Nanobody design against a Rhodoferax DUF1653 domain-containing protein

Target, a DUF1653 domain-containing protein from Rhodoferax: MPPIPLNPDQCKPGVQLRHYKGGLYTVVGTCLIEATLELGVLYKPLQGDKQDTVWMRPLADMQEMVSTENGTVPRFVVIAEAE

Starting nanobody, numbered sequentially along its chain: QVQLQESGGGTVQPGGSLKLSCSAAPEVDLSRYNSGWFRQAPGQEREFVAGIITLIDSLYYADSVKGRFTISRDNAMNAVYLQMNSVKAEDTAVYYCAAISLSGKLRGPGGIDYWGQGTQVTVSS

Computed backbone of the complex, before any changes:
């Protein structure tokens, strides 16, 4: 299945993501970035120690294609949808 | 062909009211975009006026127009509007309708998918 960048409809709590470097995360929710009114995605590590840090990236940044030695891939992909 | 078309511009006295309309071509379904109004006075940068964030159904305004302007959208008519009340001389500008990607920026550099041609609003004493 080709890697497809996440879209706005997939930015729901419980959706699981993989970063192109291998990290696994779950979506906590969304926000607006006040300065730009751009959609932000709130996410946290899926596995690991008790890390409760919630990260934010603009959705557009998460959708960006990144160059790797194995080709061009999305920065994040959805690996499990909510429900 | 024109993707977005503004109308309703004209001359209005200070303190008066004016309503701008923006009609989108059928291929630009505004219910699938963020919508906004921008303006540009001669010799100035184009600036954000008001916007609709579709995903969360929220409205936003530049500080300079908050309380005086109201943005709205009619999905059945595929149109977005700007009700301008209590207008001031500094509101004189060409007003542009914009359709912006759902992941794009409404008030900042980049991200506008479609611009209208602009409609002139002149506030004269």
């Amino acid at each position: 299945m080709p890697p497809i960048p996440l879209n706005p409809d997939q930015c729901k709590p419980g959706v699981q993501l993989r970063h192109y470097k291998g990290g696994l995360y779950t979506v906590v929710g969304t926000c607006l970035i006040e300065a730009t009114l751009e959609l932000g995605v709130l996410y946290k590590p899926l596995q690991g120690d008790k890390q409760d840090t919630v990260w934010m990236r603009p959705l557009a940044d998460m959708q960006e294609m990144v160059s790797t030695e194995n080709g061009t891939v999305p920065r994040f992909v959805v690996i499990a949808e909510a429900e | 062909q024109v993707q977005l078309q503004e109308s309703g511009g004209g001359t209005v006295q200070p303190g008066g009211s004016l309503k701008l309309s923006c009609s989108a071509a059928p291929e630009v379904d505004l219910s699938r975009y963020n919508s906004g109004w921008f303006r540009q006075a001669p010799g100035q940068e184009r600036e954000f006026v008001a916007g609709i964030i579709t995903l969360i159904d929220s409205l936003y305004y530049a500080d300079s127009v908050k309380g005086r302007f109201t943005i709205s959208r009619d999905n059945a008519m595929n149109a977005v509007y700007l009700q301008m009340n209590s207008v001031k001389a500094e509101d004189t500008a060409v007003y542009y309708c914009a359709a912006i990607s759902l992941s794009g920026k409404l008030r900042g550099p980049g991200g506008i998918d479609y611009w209208g041609q602009g409609t002139q609003v002149t506030v004269s004493s």

All structures and binding effects described here are computed predictions rather than measurements.

1. The binder's Ile56, in CDR2, rests against the target's Leu32. Would I56Y strengthen how the binder grips the target? Yes, it is predicted to strengthen binding. Tyr56 keeps the Leu32 contact, adds packing against the target's Cys31, and hydrogen-bonds to Thr30 and the Cys31 backbone. A broad ring with a hydroxyl probably suits this strand, which offers both nonpolar surface and polar partners. This variant becomes the baseline, the best design so far, on which the next step builds.

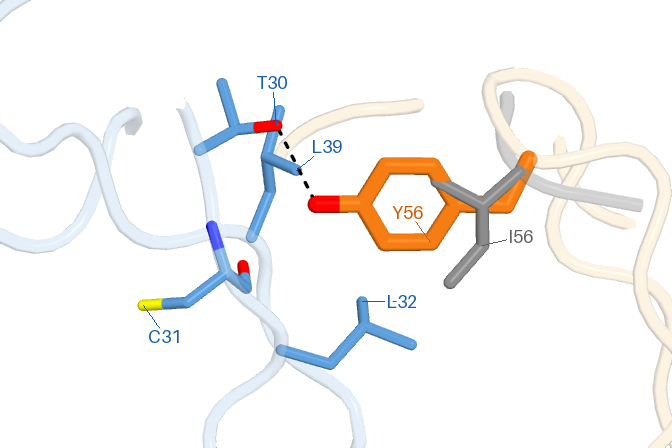
I56Y beside the target's Thr30, Cys31, Leu32 and Leu39, with the old side chain gray, the new one orange and target residues blue. Dashes in these pictures mark polar contacts in a single prediction; the discussion ignores those that don't recur across predictions.

2. The binder's Gly104, in CDR3, only grazes the target's Leu37 and Glu38. Might the G104L variant be expected to bind more poorly? Yes, much poorer binding is expected, and the baseline stands. No reliable bound arrangement emerges. Leucine may not fit here, or the loop may need a backbone shape that glycine adopts more easily.

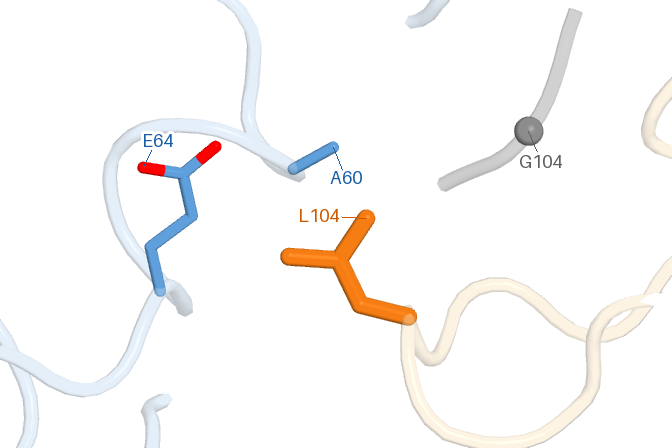
G104L overlaid on the baseline's pose, with the target's Ala60 and Glu64.

3. The binder's Tyr56 lies along the target's Thr30, Cys31 and Leu32. Does Y56P strengthen the binder's hold? No, predicted binding gets far weaker, so tyrosine stays. The variant cannot be placed on the target with confidence. Proline lacks tyrosine's reach and hydroxyl, and its constrained backbone may also distort CDR2.

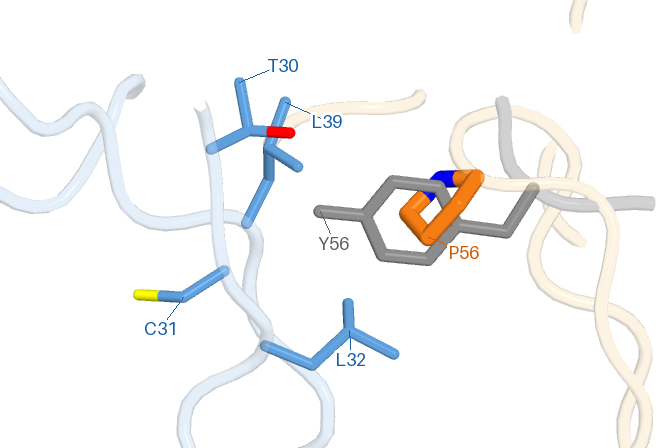
Y56P with the target's Thr30, Cys31, Leu32 and Leu39.

4. The binder's Tyr33, in CDR1, has no lasting contact with the target, while its Leu55, in CDR2, meets the target's Leu39. Would Y33R with L55V strengthen the grip? Yes, the pair is predicted to strengthen binding, and both changes enter the baseline. Arg33 likewise makes no lasting contact, and Val55 still meets Leu39. The binder's Tyr56 now reaches Leu39 too, and its framework residue Phe48 meets the target's Leu37. The shorter valine may let the surfaces settle closer, but this step cannot divide the credit between the changes.

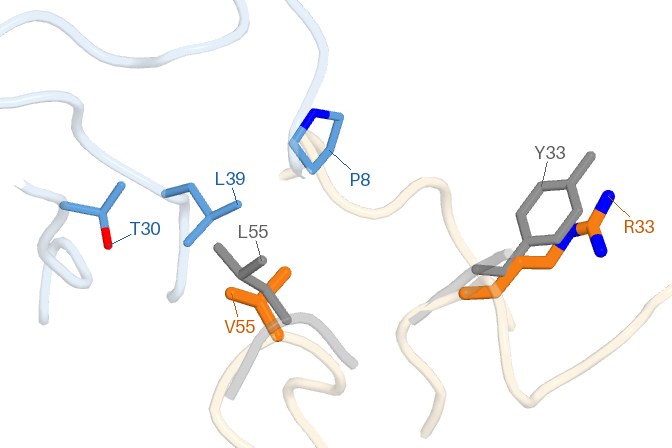
L55V and Y33R with the target's Pro8, Thr30 and Leu39.

5. The binder's Tyr56 now engages the target's Thr30, Cys31, Leu32 and Leu39. Might the Y56I variant be expected to bind more poorly? Yes, the predicted loss is large, and the baseline is kept. Ile56 touches only Leu32 and loses both hydrogen bonds. Together with step 1, this suggests that nonpolar character alone cannot replace tyrosine's reach and polar tip.

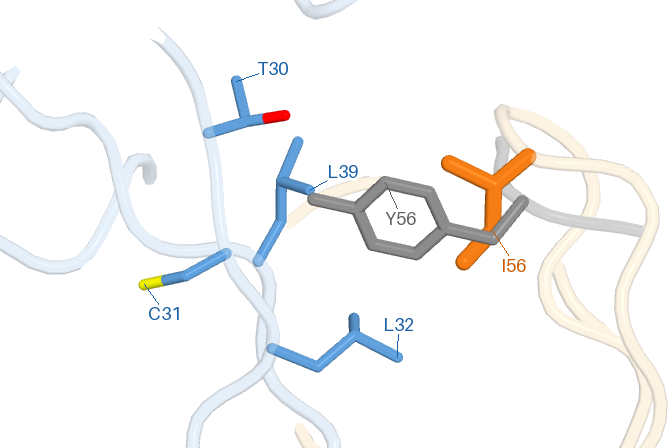
Y56I with the target's Thr30, Cys31, Leu32 and Leu39.

6. Besides Tyr56 on the target's Thr30–Leu32 strand, the binder has Ser103 in CDR3, which touches the target's Leu59 and hydrogen-bonds to its Gln63. Does Y56G with S103R strengthen the hold? No, computed binding gets much weaker, and neither change is kept. There is no dependable model of the complex. Glycine removes the entire tyrosine side chain, and arginine may crowd the target's helix, though either could account for the loss.

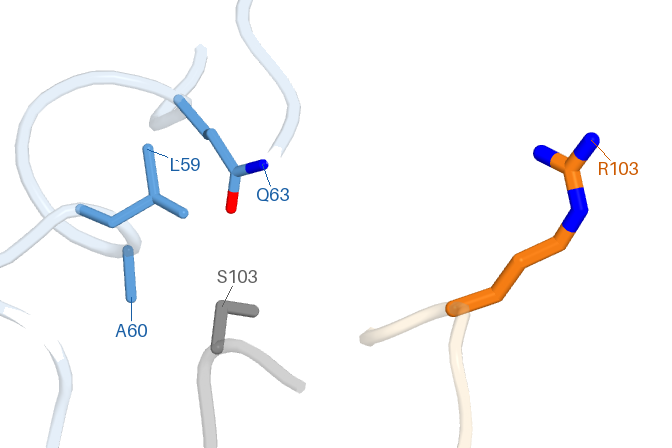
S103R overlaid on the baseline's pose, with the target's Leu59, Ala60 and Gln63.

7. The binder's Ile53, in CDR2, sits against the target's Leu32, and its Lys105, in CDR3, lies along the target's Thr36 and Glu38. Would I53Q with K105Y strengthen the grip? No, it is predicted to weaken it sharply, so both original residues stay. The binding position becomes uncertain. Glutamine brings a polar group to a nonpolar contact, while tyrosine removes a positive charge near Glu38. Both are plausible causes, and neither is tested alone.

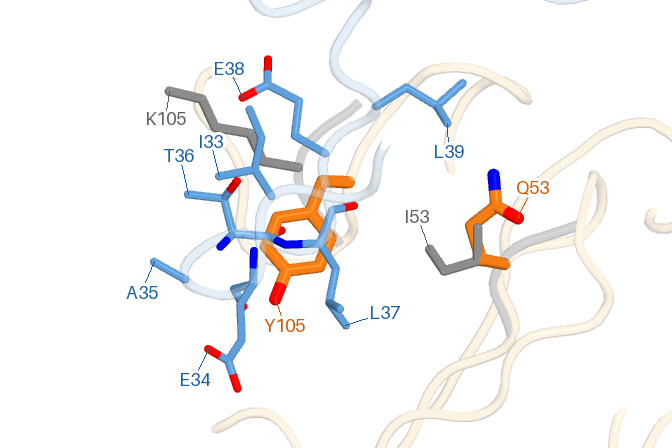
K105Y and I53Q overlaid on the baseline's pose, with target residues Ile33 through Leu39.

8. The binder's Val55 and Tyr56 share the target's Leu39, with Tyr56 also covering Thr30 through Leu32. Might the variant with V55L and Y56I be expected to bind more poorly? Yes, far poorer binding is expected, and the baseline holds. No convincing bound arrangement is found. Y56I alone was already costly in step 5, so the role of V55L is unclear.

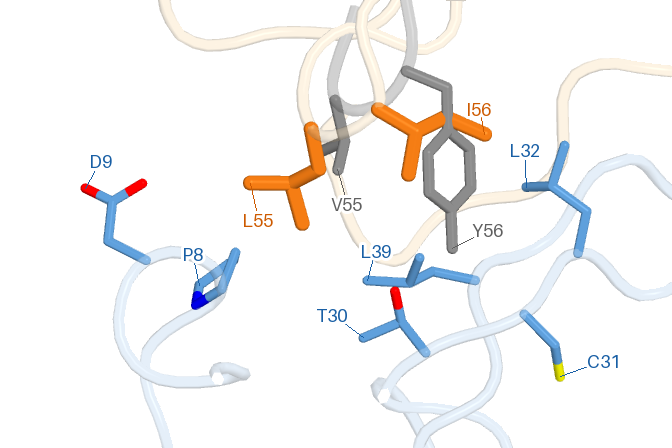
Y56I and V55L with the target's Pro8, Asp9, Thr30, Cys31, Leu32 and Leu39.

9. The binder's Tyr56 hydrogen-bonds to the target's Thr30 and Cys31, and its Gly104 skims the target's Leu37 and Glu38. Does Y56E with G104L strengthen the hold? No, predicted binding drops steeply, and both changes are discarded. The variant has no trustworthy placement. Glutamate puts a charge where a ring met leucines, but G104L had a similar result by itself in step 2, so the effect of Y56E cannot be separated.

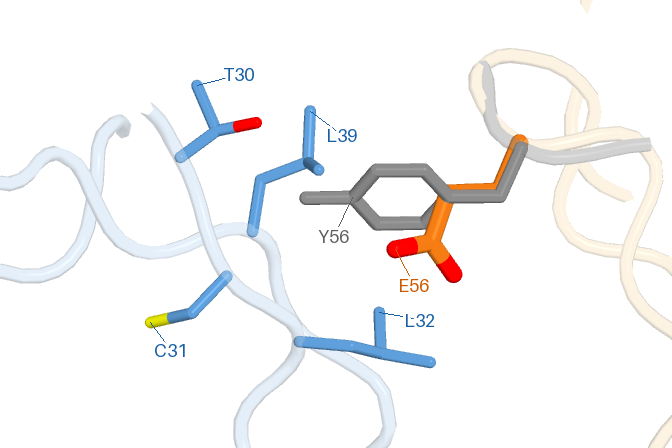
Y56E overlaid on the baseline's pose, with the target's Thr30, Cys31, Leu32 and Leu39.

10. The binder's Gly108, in CDR3, makes no consistent contact with the target. Would G108L strengthen the grip? Yes, stronger binding is predicted, and Leu108 joins the baseline. It packs against the target's Thr36, a loop residue already held by the binder's Lys105, Leu106 and Arg107. The added nonpolar contact probably reinforces that attachment. Unlike position 104, this glycine site appears to accommodate a side chain.

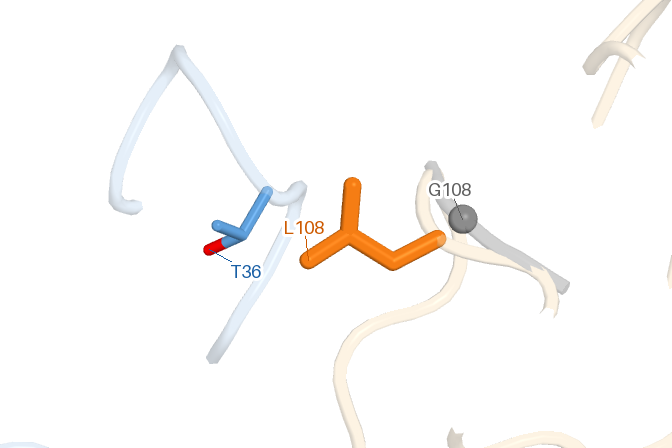
G108L with the target's Thr36.

11. The binder's Leu30, in CDR1, has no regular contact with the target. Might the L30F variant be expected to bind more poorly? No, binding should be similar, and the baseline is unchanged. Phe30 makes no contact either, so the ring likely has nothing to add. A baseline hydrogen bond from the binder's Arg107 to the backbone of the target's Ala35 disappears at no evident cost.

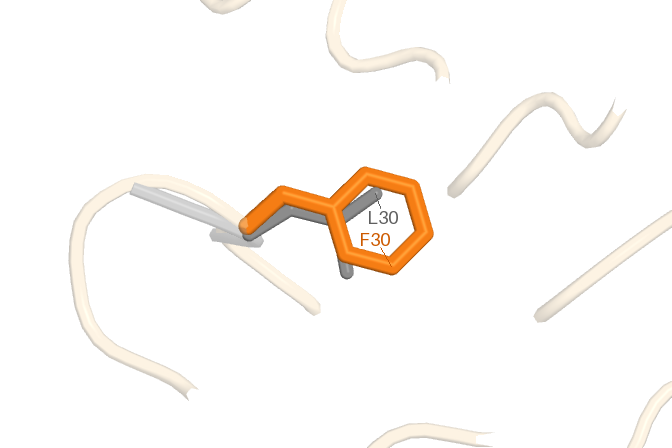
L30F, with no target residue near enough to draw.

12. The binder's Pro109, in CDR3, does not steadily touch the target. Does P109A strengthen the hold? No, predicted binding stays roughly where it was, and proline is retained. Ala109 is also out of contact, and the Arg107–Ala35 bond again drops out. The loop seems not to depend on proline's rigidity here.

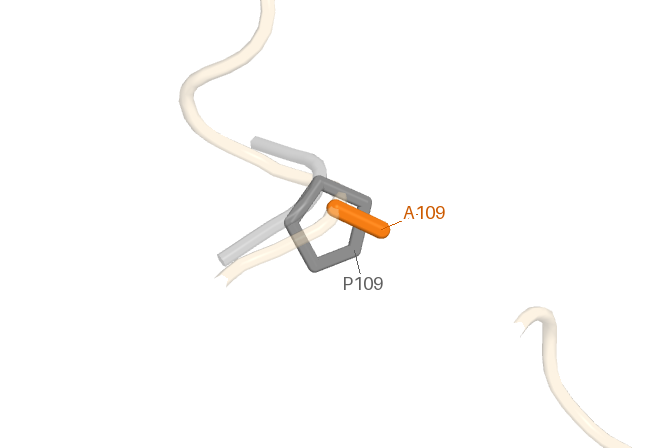
P109A, with no target residue near enough to draw.

13. The binder's Ile100, also in CDR3, lacks a lasting target contact. Would I100V strengthen the grip? No, the computed grip is about the same, so isoleucine remains. Val100 makes no contact, while the binder's Arg107 trades its hydrogen bond to the target's Ala35 for packing against it. Trimming one carbon outside the contact surface probably matters little.

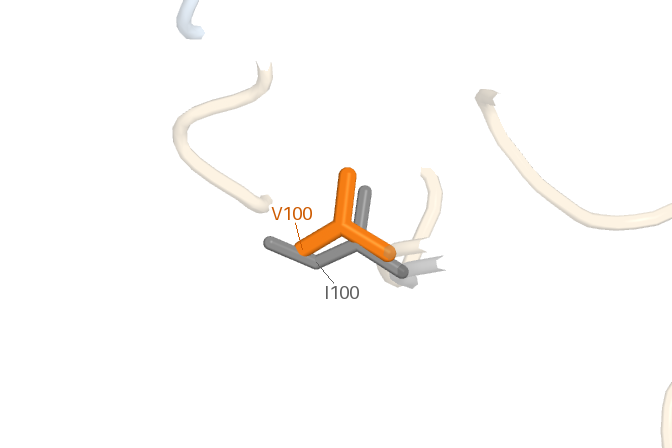
I100V, with no target residue near enough to draw.

14. The binder's Leu106, in CDR3, forms a backbone-to-backbone hydrogen bond with the target's Thr36. Might the L106I variant be expected to bind more poorly? Yes, poorer binding is expected, and leucine stays. Ile106 keeps that bond and touches the target's Leu37, but the binder's Phe48 loses Leu37, and the Arg107–Ala35 bond is absent. Isoleucine branches closer to the backbone, which may disturb the packing around Leu37.

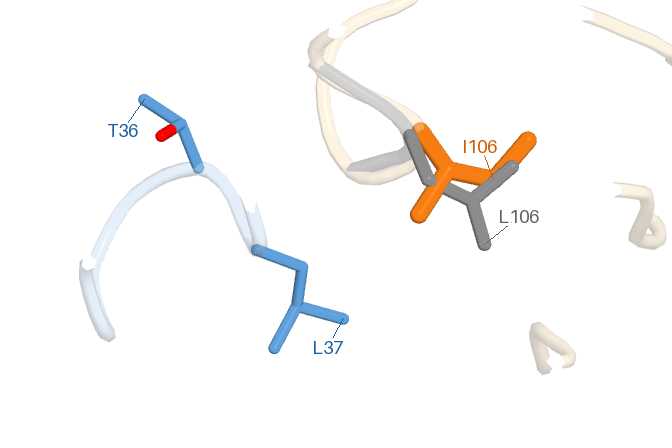
L106I with the target's Thr36 and Leu37.

15. The binder's own Leu59, in CDR2, has no persistent contact with the target. Does L59T strengthen the hold? No, predicted binding is essentially level, and the change is not adopted. The binder's Thr59 makes no contact either, which probably explains why a smaller, more polar residue is tolerated. The Arg107–Ala35 bond is missing once more.

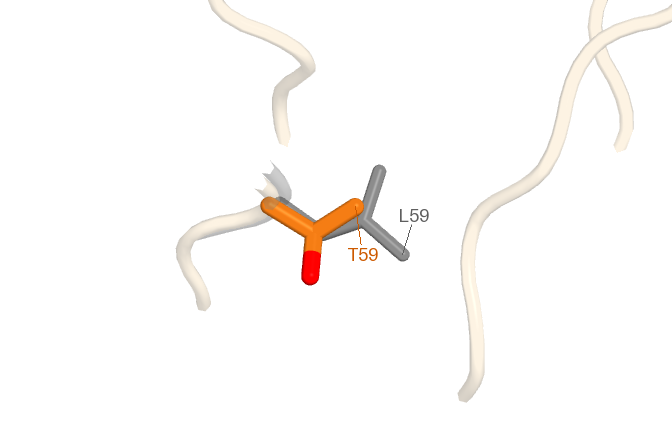
L59T, with no target residue near enough to draw.

16. Neither Leu30 nor Ile100 of the binder steadily touches the target. Would L30F and I100V together strengthen the grip? No, binding is predicted to stay about where it was, and the baseline stands. Both positions remain out of contact. The binder's Leu106 now touches the target's Leu37, and Arg107 packs against Ala35 in place of hydrogen-bonding, but these shifts bring no evident benefit.

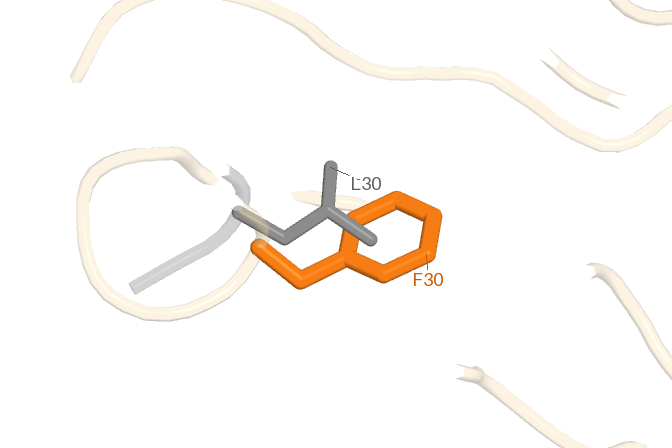
L30F, with no target residue near enough to draw.

17. The binder's Ser103 nestles against the target's Leu59 and Ala60 and hydrogen-bonds to its Gln63. Might the S103H variant be expected to bind more poorly? Yes, poorer binding is expected, so serine is kept. His103 preserves the packing but loses the bond to Gln63, probably because its larger ring cannot place a polar atom where serine's hydroxyl sits. The Arg107–Ala35 bond also goes, but that happened in the neutral steps too.

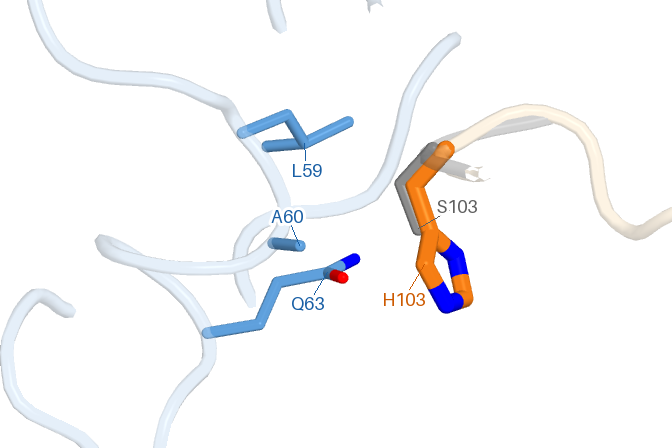
S103H with the target's Leu59, Ala60 and Gln63.

The best design comes from step 10 and carries Y33R, L55V, I56Y and G108L. It is predicted to bind far better than the starting nanobody, with moderate confidence in the modelled interface.

Final sequence: QVQLQESGGGTVQPGGSLKLSCSAAPEVDLSRRNSGWFRQAPGQEREFVAGIITVYDSLYYADSVKGRFTISRDNAMNAVYLQMNSVKAEDTAVYYCAAISLSGKLRLPGGIDYWGQGTQVTVSS

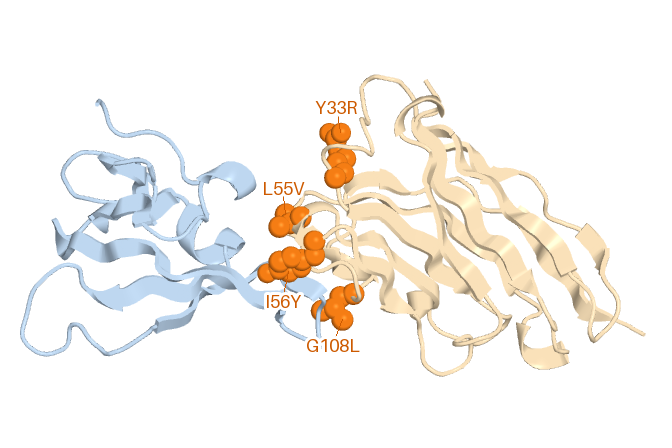
The whole final complex, with the target pale blue, the binder pale orange and side chains that differ from the start as orange spheres.

The predictions favor a binder that covers the target's Leu32, Leu37 and Leu39 with nonpolar side chains and adds hydrogen bonds around them. Tyr56 has the clearest support, combining ring packing with bonds to the target's Thr30 and Cys31. The binder's Phe48, Ile53, Val55 and Tyr60 complete this cover, though none is changed alone.

In CDR3, the predictions favor a small hydrogen-bonding serine at 103, glycine at 104, and leucine at 106 and 108. The binder's Leu106 and Arg107 hold the target's Glu34–Thr36 loop through its backbone, while Lys105 lies beside the target's Glu38 and Leu102 meets its Pro8. The changes to avoid are isoleucine or proline at 56, histidine at 103, leucine at 104, isoleucine at 106, and I53Q paired with K105Y. Those tried at binder positions 30, 59, 100 and 109, which lack steady target contacts, make little predicted difference.